Interviewer: The target is the N-acyl amino acid synthase FeeM catalytic core domain-containing protein from a Verrucomicrobiota bacterium.

Target sequence: MNPTGQIKTPLETEVTDRQSGSEYRFGRNAEYKLIVARTLEERKRAWRLVYRSYLDKGYAQPDPDELWYGVYDALMQTTTFLVSRNGRDVATLTIVFDSALGLPADKLYCDELDVLRRNGRRLCEIISLVSEESDRKQCIEVLKHMFKPAYLMACKLVDATDFIITVNPHHSSYYERKMLFRRHGDIKFYDKVNGAPAVLLILDLEEAPGRYIEHYGLETGSFVHHFLDARTVSEAVWFLAENIGRRGRDELLAFFRRKKPSYFAVIDHEGAVRDTFRGAHSEDAAPACAQACPPDAERMMASGMA

Starting minibinder sequence: NIEIKKQLKSNLEKAIQRDINFLKKKGKRFSKKKYQEIIQEIKEIKELVQRIHIEILEDEARL

A model of the two together, with the target as the first chain:
Amino acid sequence: MNPTGQIKTPLETEVTDRQSGSEYRFGRNAEYKLIVARTLEERKRAWRLVYRSYLDKGYAQPDPDELWYGVYDALMQTTTFLVSRNGRDVATLTIVFDSALGLPADKLYCDELDVLRRNGRRLCEIISLVSEESDRKQCIEVLKHMFKPAYLMACKLVDATDFIITVNPHHSSYYERKMLFRRHGDIKFYDKVNGAPAVLLILDLEEAPGRYIEHYGLETGSFVHHFLDARTVSEAVWFLAENIGRRGRDELLAFFRRKKPSYFAVIDHEGAVRDTFRGAHSEDAAPACAQACPPDAERMMASGMA
Amino acid sequence: NIEIKKQLKSNLEKAIQRDINFLKKKGKRFSKKKYQEIIQEIKEIKELVQRIHIEILEDEARL
Repeated sequence: MNPTGQIKTPLETEVTDRQSGSEYRFGRNAEYKLIVARTLEERKRAWRLVYRSYLDKGYAQPDPDELWYGVYDALMQTTTFLVSRNGRDVATLTIVFDSALGLPADKLYCDELDVLRRNGRRLCEIISLVSEESDRKQCIEVLKHMFKPAYLMACKLVDATDFIITVNPHHSSYYERKMLFRRHGDIKFYDKVNGAPAVLLILDLEEAPGRYIEHYGLETGSFVHHFLDARTVSEAVWFLAENIGRRGRDELLAFFRRKKPSYFAVIDHEGAVRDTFRGAHSEDAAPACAQACPPDAERMMASGMA
Repeated sequence: NIEIKKQLKSNLEKAIQRDINFLKKKGKRFSKKKYQEIIQEIKEIKELVQRIHIEILEDEARL
């Protein structure tokens, strides 16, 4: 990210990079810090934040570990961003990339997603999106700074063609109006989350830059201008490539082997889906359904924009 | 993992080509300064590709 305000560059990051990946700071007085949650402890911080939010909404049951995660978190490409403000974790976002295990949205939308797959689309899904910021402007700022590296990861590092997300229809406006996601398929209902309604939203990542220019122009301050700033694009790609290469996967997979040995019926010891796994509809995919994005996770951010 | 690095290198090469193609189609929408900044970004990503290539060769030599 190429900072343009008075608070731009992390001041301490390069002094302490002897044991960890890079971080980047944003916001007034550099109060926000964004990282890729690479180590097991960083992942647990993100999972704890999700657990706390989902417990409040009735999506999670009390659990002594106080962590929300699932089999998709064990996949090698799954990437989690974590934002803290003045040392307190305040937001997170996880990207799951399509595989033989499928995506969490397959629980409701497998038929629709399979059409896209047959047409050659390479999908990735945003899940576990949580923000504890109550101020709308702060929430939007945090979201912008999480979605840019997510977009760059998907487009440049993984070569995905589409973002997907499932949301409560009451909270879809931000994604549709600001990020230009389009609805795909009908409203459906999660049986296991009190019949909560959901809609599938899709953003074609190959078309998005042109659509953003057409819709927003190149006006300073727009959401799209943030992503088209070439200086910050180059910096983010270097940042993400460095962090992907040092994800600490052995420690993370050892944790999953100890806590969730059943995941290894579908993944191997390196975090790849086993060649023998039949796909999202098999009984082996049952743990993945617990990670489906709850419809209300985005309410604070989406309703703040409507 | 060597295979992860190979896939990353391939994906970055595709992204470079998509950026070049995007500039051919929409580059007139950008100011001269912005256009040159995007060209510089492409050069920087090409340097990353070269670095990853070297890392792959080094990792393969250790096998």

Designer: All the structures and binding effects here are computed predictions, not laboratory measurements.

Interviewer: Is complex formation favoured or disfavoured by the binder mutation Ile45Asn?

Designer: Strongly disfavoured, according to the prediction. Ile45, on the binder's second helix, only grazes target Val237, yet with asparagine the binder has no reliable placement. So light a contact doesn't explain so large a loss. Possibly the polar side chain disturbs hydrophobic packing within the binder too.

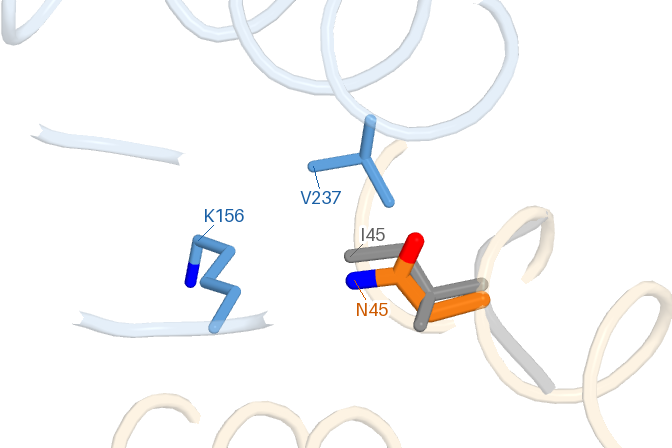
Ile45Asn is overlaid on the earlier pose near target Lys156 and Val237, with the old side chain gray, the new one orange and target residues blue. Each close-up shows one of several predicted models, with close polar atoms joined by dashes; the description keeps to bonds found in a majority of the models.

Interviewer: How does Leu12Phe compare in affinity with the best design so far?

Designer: Its predicted affinity falls far short. Leu12, on the binder's first helix, rests against target Leu157, and with phenylalanine no convincing complex emerges. Both side chains are hydrophobic, so the trouble is probably the larger, rigid ring.

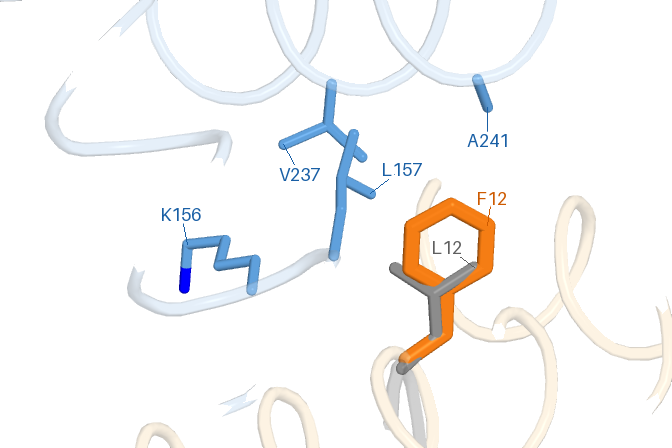
Leu12Phe is overlaid on the earlier pose beside target Lys156, Leu157, Val237 and Ala241.

Interviewer: Following Asn11Trp, how well does the design bind?

Designer: It is predicted to bind much worse. Asn11, on the first helix, hydrogen-bonds to the backbone of target Leu157 and lies against target Leu157, Val158 and Asp159. Tryptophan leaves the binder's position uncertain, perhaps because its bulky ring cannot reproduce the small amide's bonding geometry.

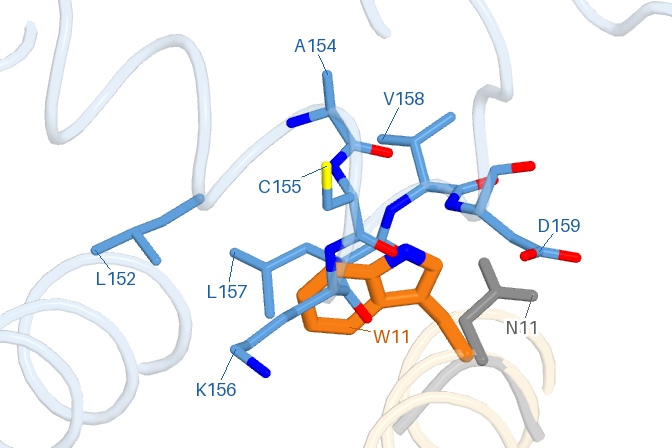
Asn11Trp is overlaid on the earlier pose near target Leu157, Val158 and Asp159.

Interviewer: Is Asn11Tyr with Glu44Leu an improvement?

Designer: No, the prediction is a large step backward. The pair replaces the amide that bonds to target Leu157 and a second-helix glutamate that hydrogen-bonds to target Ser234. No dependable arrangement remains, and either mutation could be responsible.

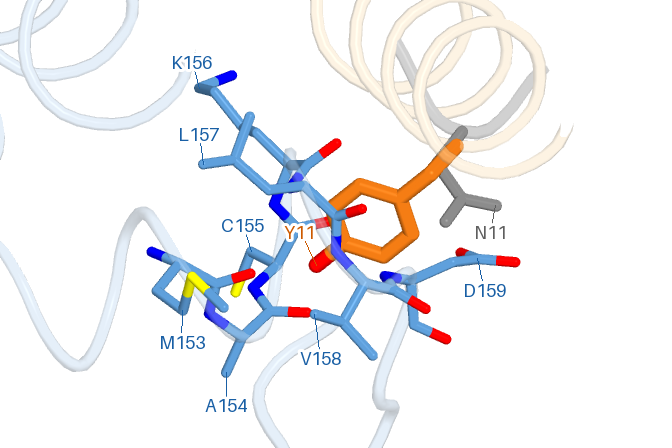
Asn11Tyr is overlaid on the earlier pose near target Lys156, Leu157, Val158 and Asp159.

Interviewer: Does Asn11Arg favour or disfavour the complex?

Designer: It heavily disfavours the modelled complex, leaving no trustworthy placement. Arginine can donate hydrogen bonds and might seem suited to target Asp159. I infer that it is too long to meet the backbone of target Leu157 as asparagine does.

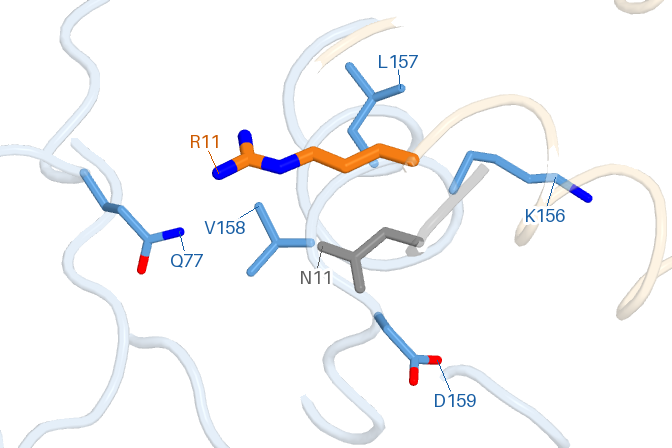
Asn11Arg is shown with target Gln77, Leu157, Val158 and Asp159.

Interviewer: How does the affinity of Leu12Tyr with Lys34Asn compare?

Designer: It is expected to be far lower, so the starting sequence remains the best design so far. A ring again replaces the leucine against target Leu157. The second helix also loses Lys34, which bonds to the backbone of target Leu228 and forms a salt bridge with target Asp229. The new contacts are uncertain, and I can't separate the two effects.

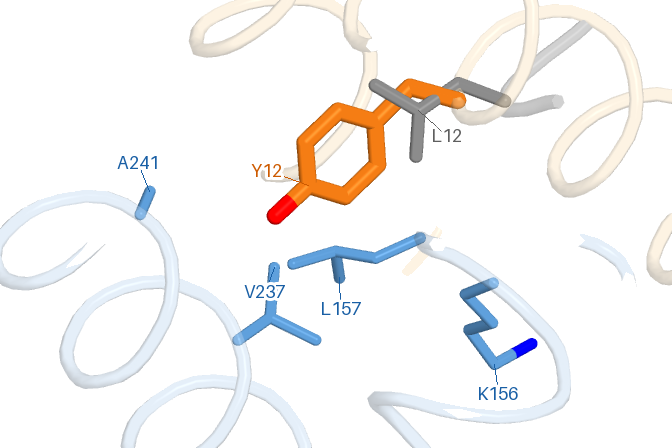
Leu12Tyr is shown with target Lys156, Leu157, Val237 and Ala241.

Interviewer: After Lys26Tyr, how does binding compare?

Designer: Predicted binding is much better. Lys26, late in the first helix, has no lasting partner on the target, whereas tyrosine settles against target Gly210 and Ile213. Glycine plausibly leaves room for the flat ring, while isoleucine offers it a hydrophobic surface. Lys26Tyr is carried forward.

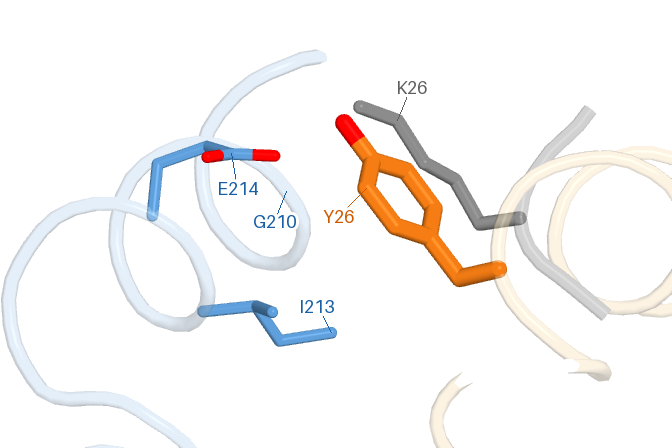
Lys26Tyr is shown with target Gly210, Ile213 and Glu214.

Interviewer: Does adding Phe22Thr and Lys34Phe improve on that design?

Designer: No, computed binding drops sharply. Phe22, on the first helix, covers target Pro209 and Ile213, and threonine keeps neither contact. Binder Lys34 now only skims target Leu228, Asp229 and Ala230, while phenylalanine there leans on target His225 and Leu228. The binder also shifts, gaining a salt bridge to target Lys156, losing one to target Glu214 and bringing its own Glu37 near the like-charged target Asp229. Losing the Phe22 ring is a plausible cause, though it isn't isolated.

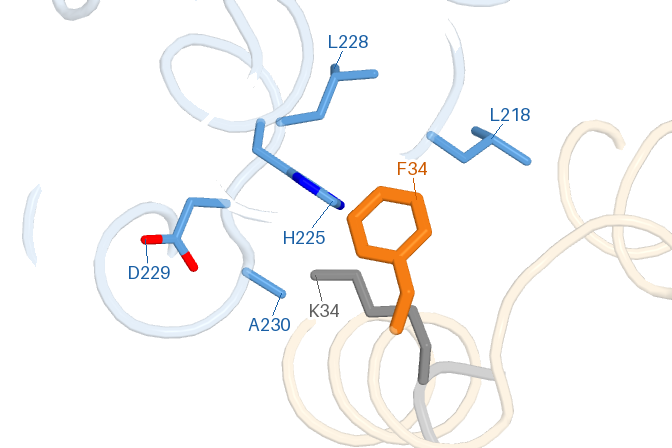
Lys34Phe is shown with target His225, Leu228, Asp229 and Ala230.

Interviewer: Is complex formation favoured by Arg18Asn with Glu41His?

Designer: It is disfavoured in the prediction. Arg18, on the first helix, bonds to the backbone of target Cys155, pairs with target Asp159 and touches target Glu206. The shorter, neutral asparagine loses all of that. On the second helix, His41 keeps glutamate's contacts with target Ala230, Val233 and Ser234 and adds a hydrogen bond to target Lys156. That points toward the missing arginine, without proving it.

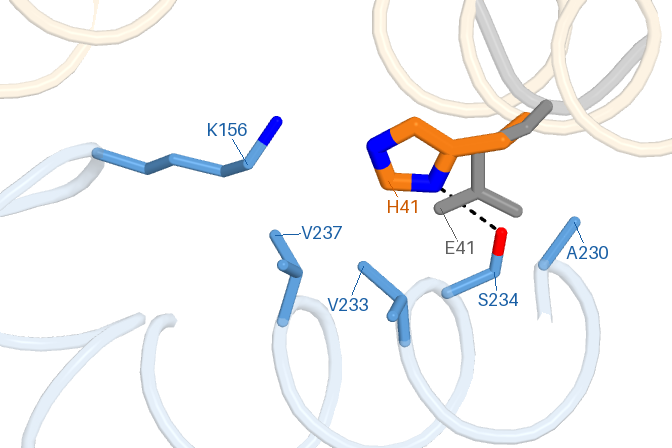
Glu41His is shown with target Lys156, Ala230, Val233 and Ser234.

Interviewer: Where does Ala15Leu with Lys34Gln stand in affinity?

Designer: Far below the best design so far, as modelled, with no reliable bound arrangement. Ala15, on the first helix, sits against target Lys156, where leucine may not fit. Since binder Lys34 makes only glancing contacts, I suspect crowding at position 15, although both mutations may contribute.

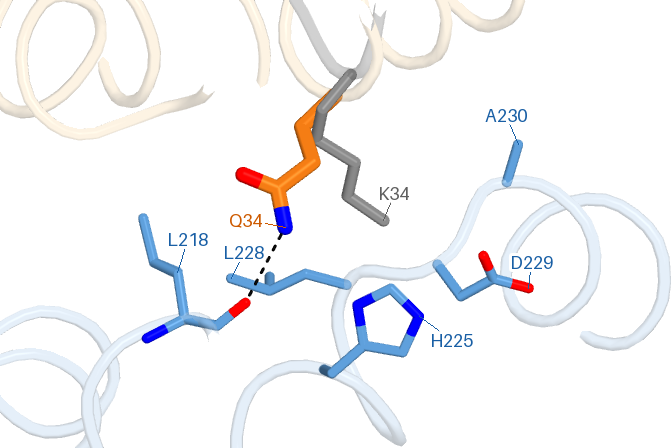
Lys34Gln is shown with target Leu228, Asp229 and Ala230.

Interviewer: Following Glu41Gln alone, how does the binder fare?

Designer: It is predicted to bind comparably, so the mutation isn't kept. Glutamine still lies against target Ala230, Val233 and Ser234 but lacks glutamate's hydrogen bonds to that serine's side chain and backbone. Those bonds and the negative charge apparently bring little net benefit.

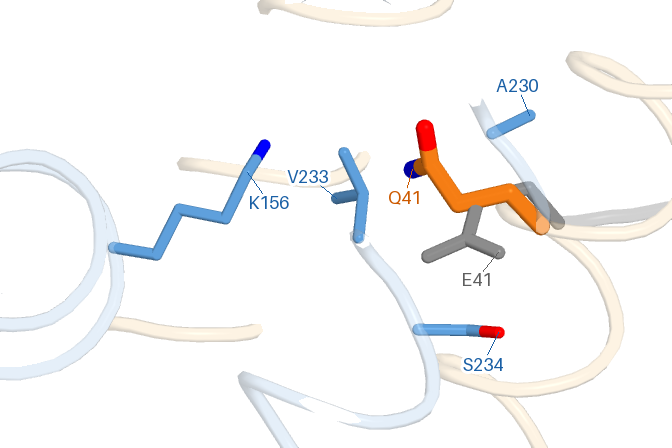
Glu41Gln is shown with target Lys156, Ala230, Val233 and Ser234.

Interviewer: Is Glu41Ala with Arg51Lys an improvement?

Designer: Yes, predicted binding improves, and both are carried forward. Ala41 retains only the contact with target Ala230. Further along the second helix, Lys51 rests on target Trp238, as arginine does. Binder Ile45 now sits against target Val237, but that also happens in some poorer designs, so the contacts don't fully explain the gain. Alanine may stabilise the helix, though neither mutation can take sole credit.

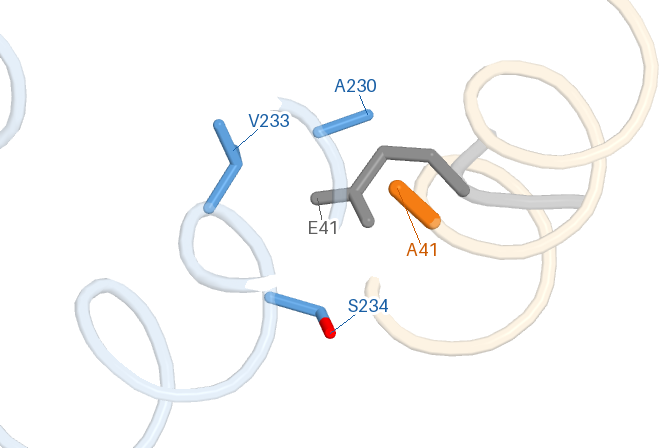
Glu41Ala is shown with target Ala230, Val233 and Ser234.

Interviewer: Do Asn11Tyr and Ala41Ser together favour or disfavour the complex?

Designer: They disfavour the computed complex. This time Tyr11 fits against target Leu157, Val158 and Asp159, but the backbone hydrogen bond is gone, and binder Arg18 loses touch with target Glu206. Ser41 keeps alanine's contact with target Ala230. A lost hydrogen bond would fit every replacement at binder position 11, although serine's weaker preference for helices could also matter.

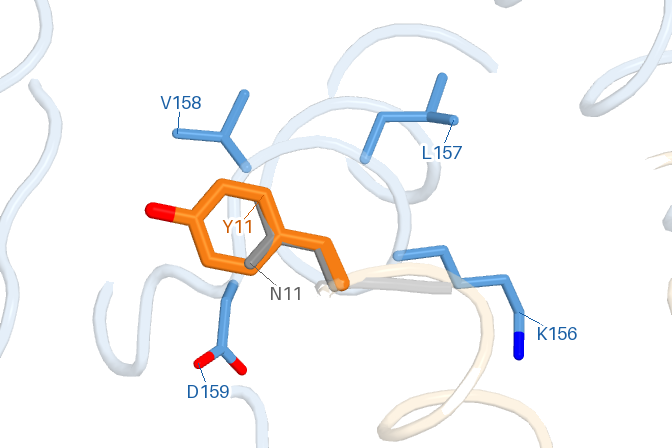
Asn11Tyr is shown with target Lys156, Leu157, Val158 and Asp159.

Interviewer: How does Arg29Gln compare in affinity with the best design so far?

Designer: The two are closely matched in predicted affinity, and arginine stays. At the end of the first helix, Arg29 forms a salt bridge with target Glu214, whereas glutamine just brushes target Ile213 and Leu218. Binder Tyr26 picks up a hydrogen bond to that glutamate, which may compensate.

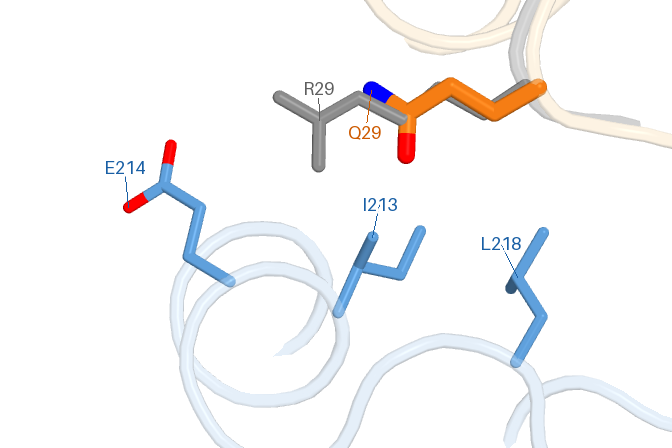
Arg29Gln is shown with target Ile213, Glu214 and Leu218.

Interviewer: Following Ile4Glu, how does binding compare?

Designer: It is expected to be better, and the mutation is kept. Ile4, early in the first helix, scarcely reaches target Met76 and Ile244. Glutamate forms a salt bridge with Arg246 in a target loop, so a complementary charge seems more useful here than marginal hydrophobic contact. Binder Leu12 also gains contact with target Lys156, and binder Phe30 with target Ile213.

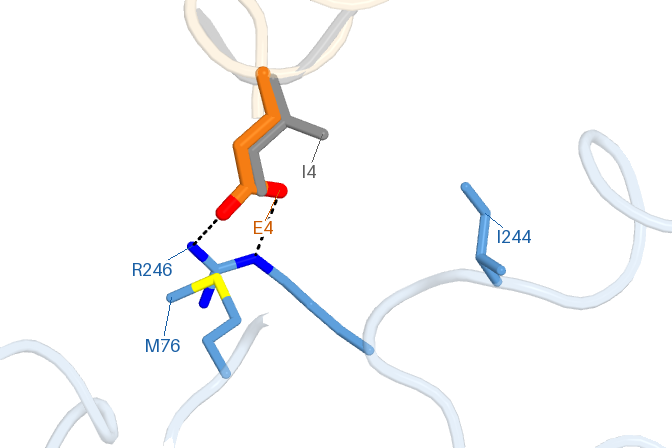
Ile4Glu is shown with target Met76, Ile244 and Arg246.

Interviewer: Which design ranks best overall?

Designer: The one carrying Ile4Glu, Lys26Tyr, Glu41Ala and Arg51Lys. It is predicted to bind far better than the starting design, and its interface is modelled with confidence.

Its sequence is: NIEEKKQLKSNLEKAIQRDINFLKKYGKRFSKKKYQEIIQAIKEIKELVQKIHIEILEDEARL

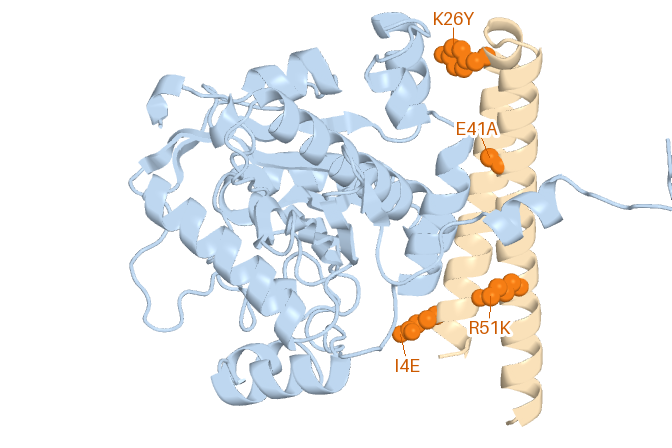
The whole final complex is shown with the target pale blue, the binder pale orange and the side chains that differ from the start as orange spheres.

Interviewer: What does this target want from a binder?

Designer: Around target Cys155 to Asp159, the predictions favour a closely fitted first helix. The binder supplies leucines at 8 and 12 against target Leu157, a small hydrogen-bonding amide at 11 and alanine at 15. Its Lys14 and Arg18 offer positive charges to target Asp159, and its Asp19 pairs with target Lys156.

On either side, they favour an acidic residue at binder position 4 for target Arg246, and aromatic rings at 22 and 26 over target Pro209, Gly210 and Ile213. On the second helix, binder Glu44 bonds to target Ser234, while hydrophobic Ile45 and Leu48 meet target Val237. Binder positions 29 and 41 appear not to need a charge.

The predictions argue against large side chains at binder position 11, rings at 12 and a polar asparagine at 45. More tentatively, because the evidence comes from paired mutations, they discourage enlarging Ala15 or shortening Arg18 or Phe22.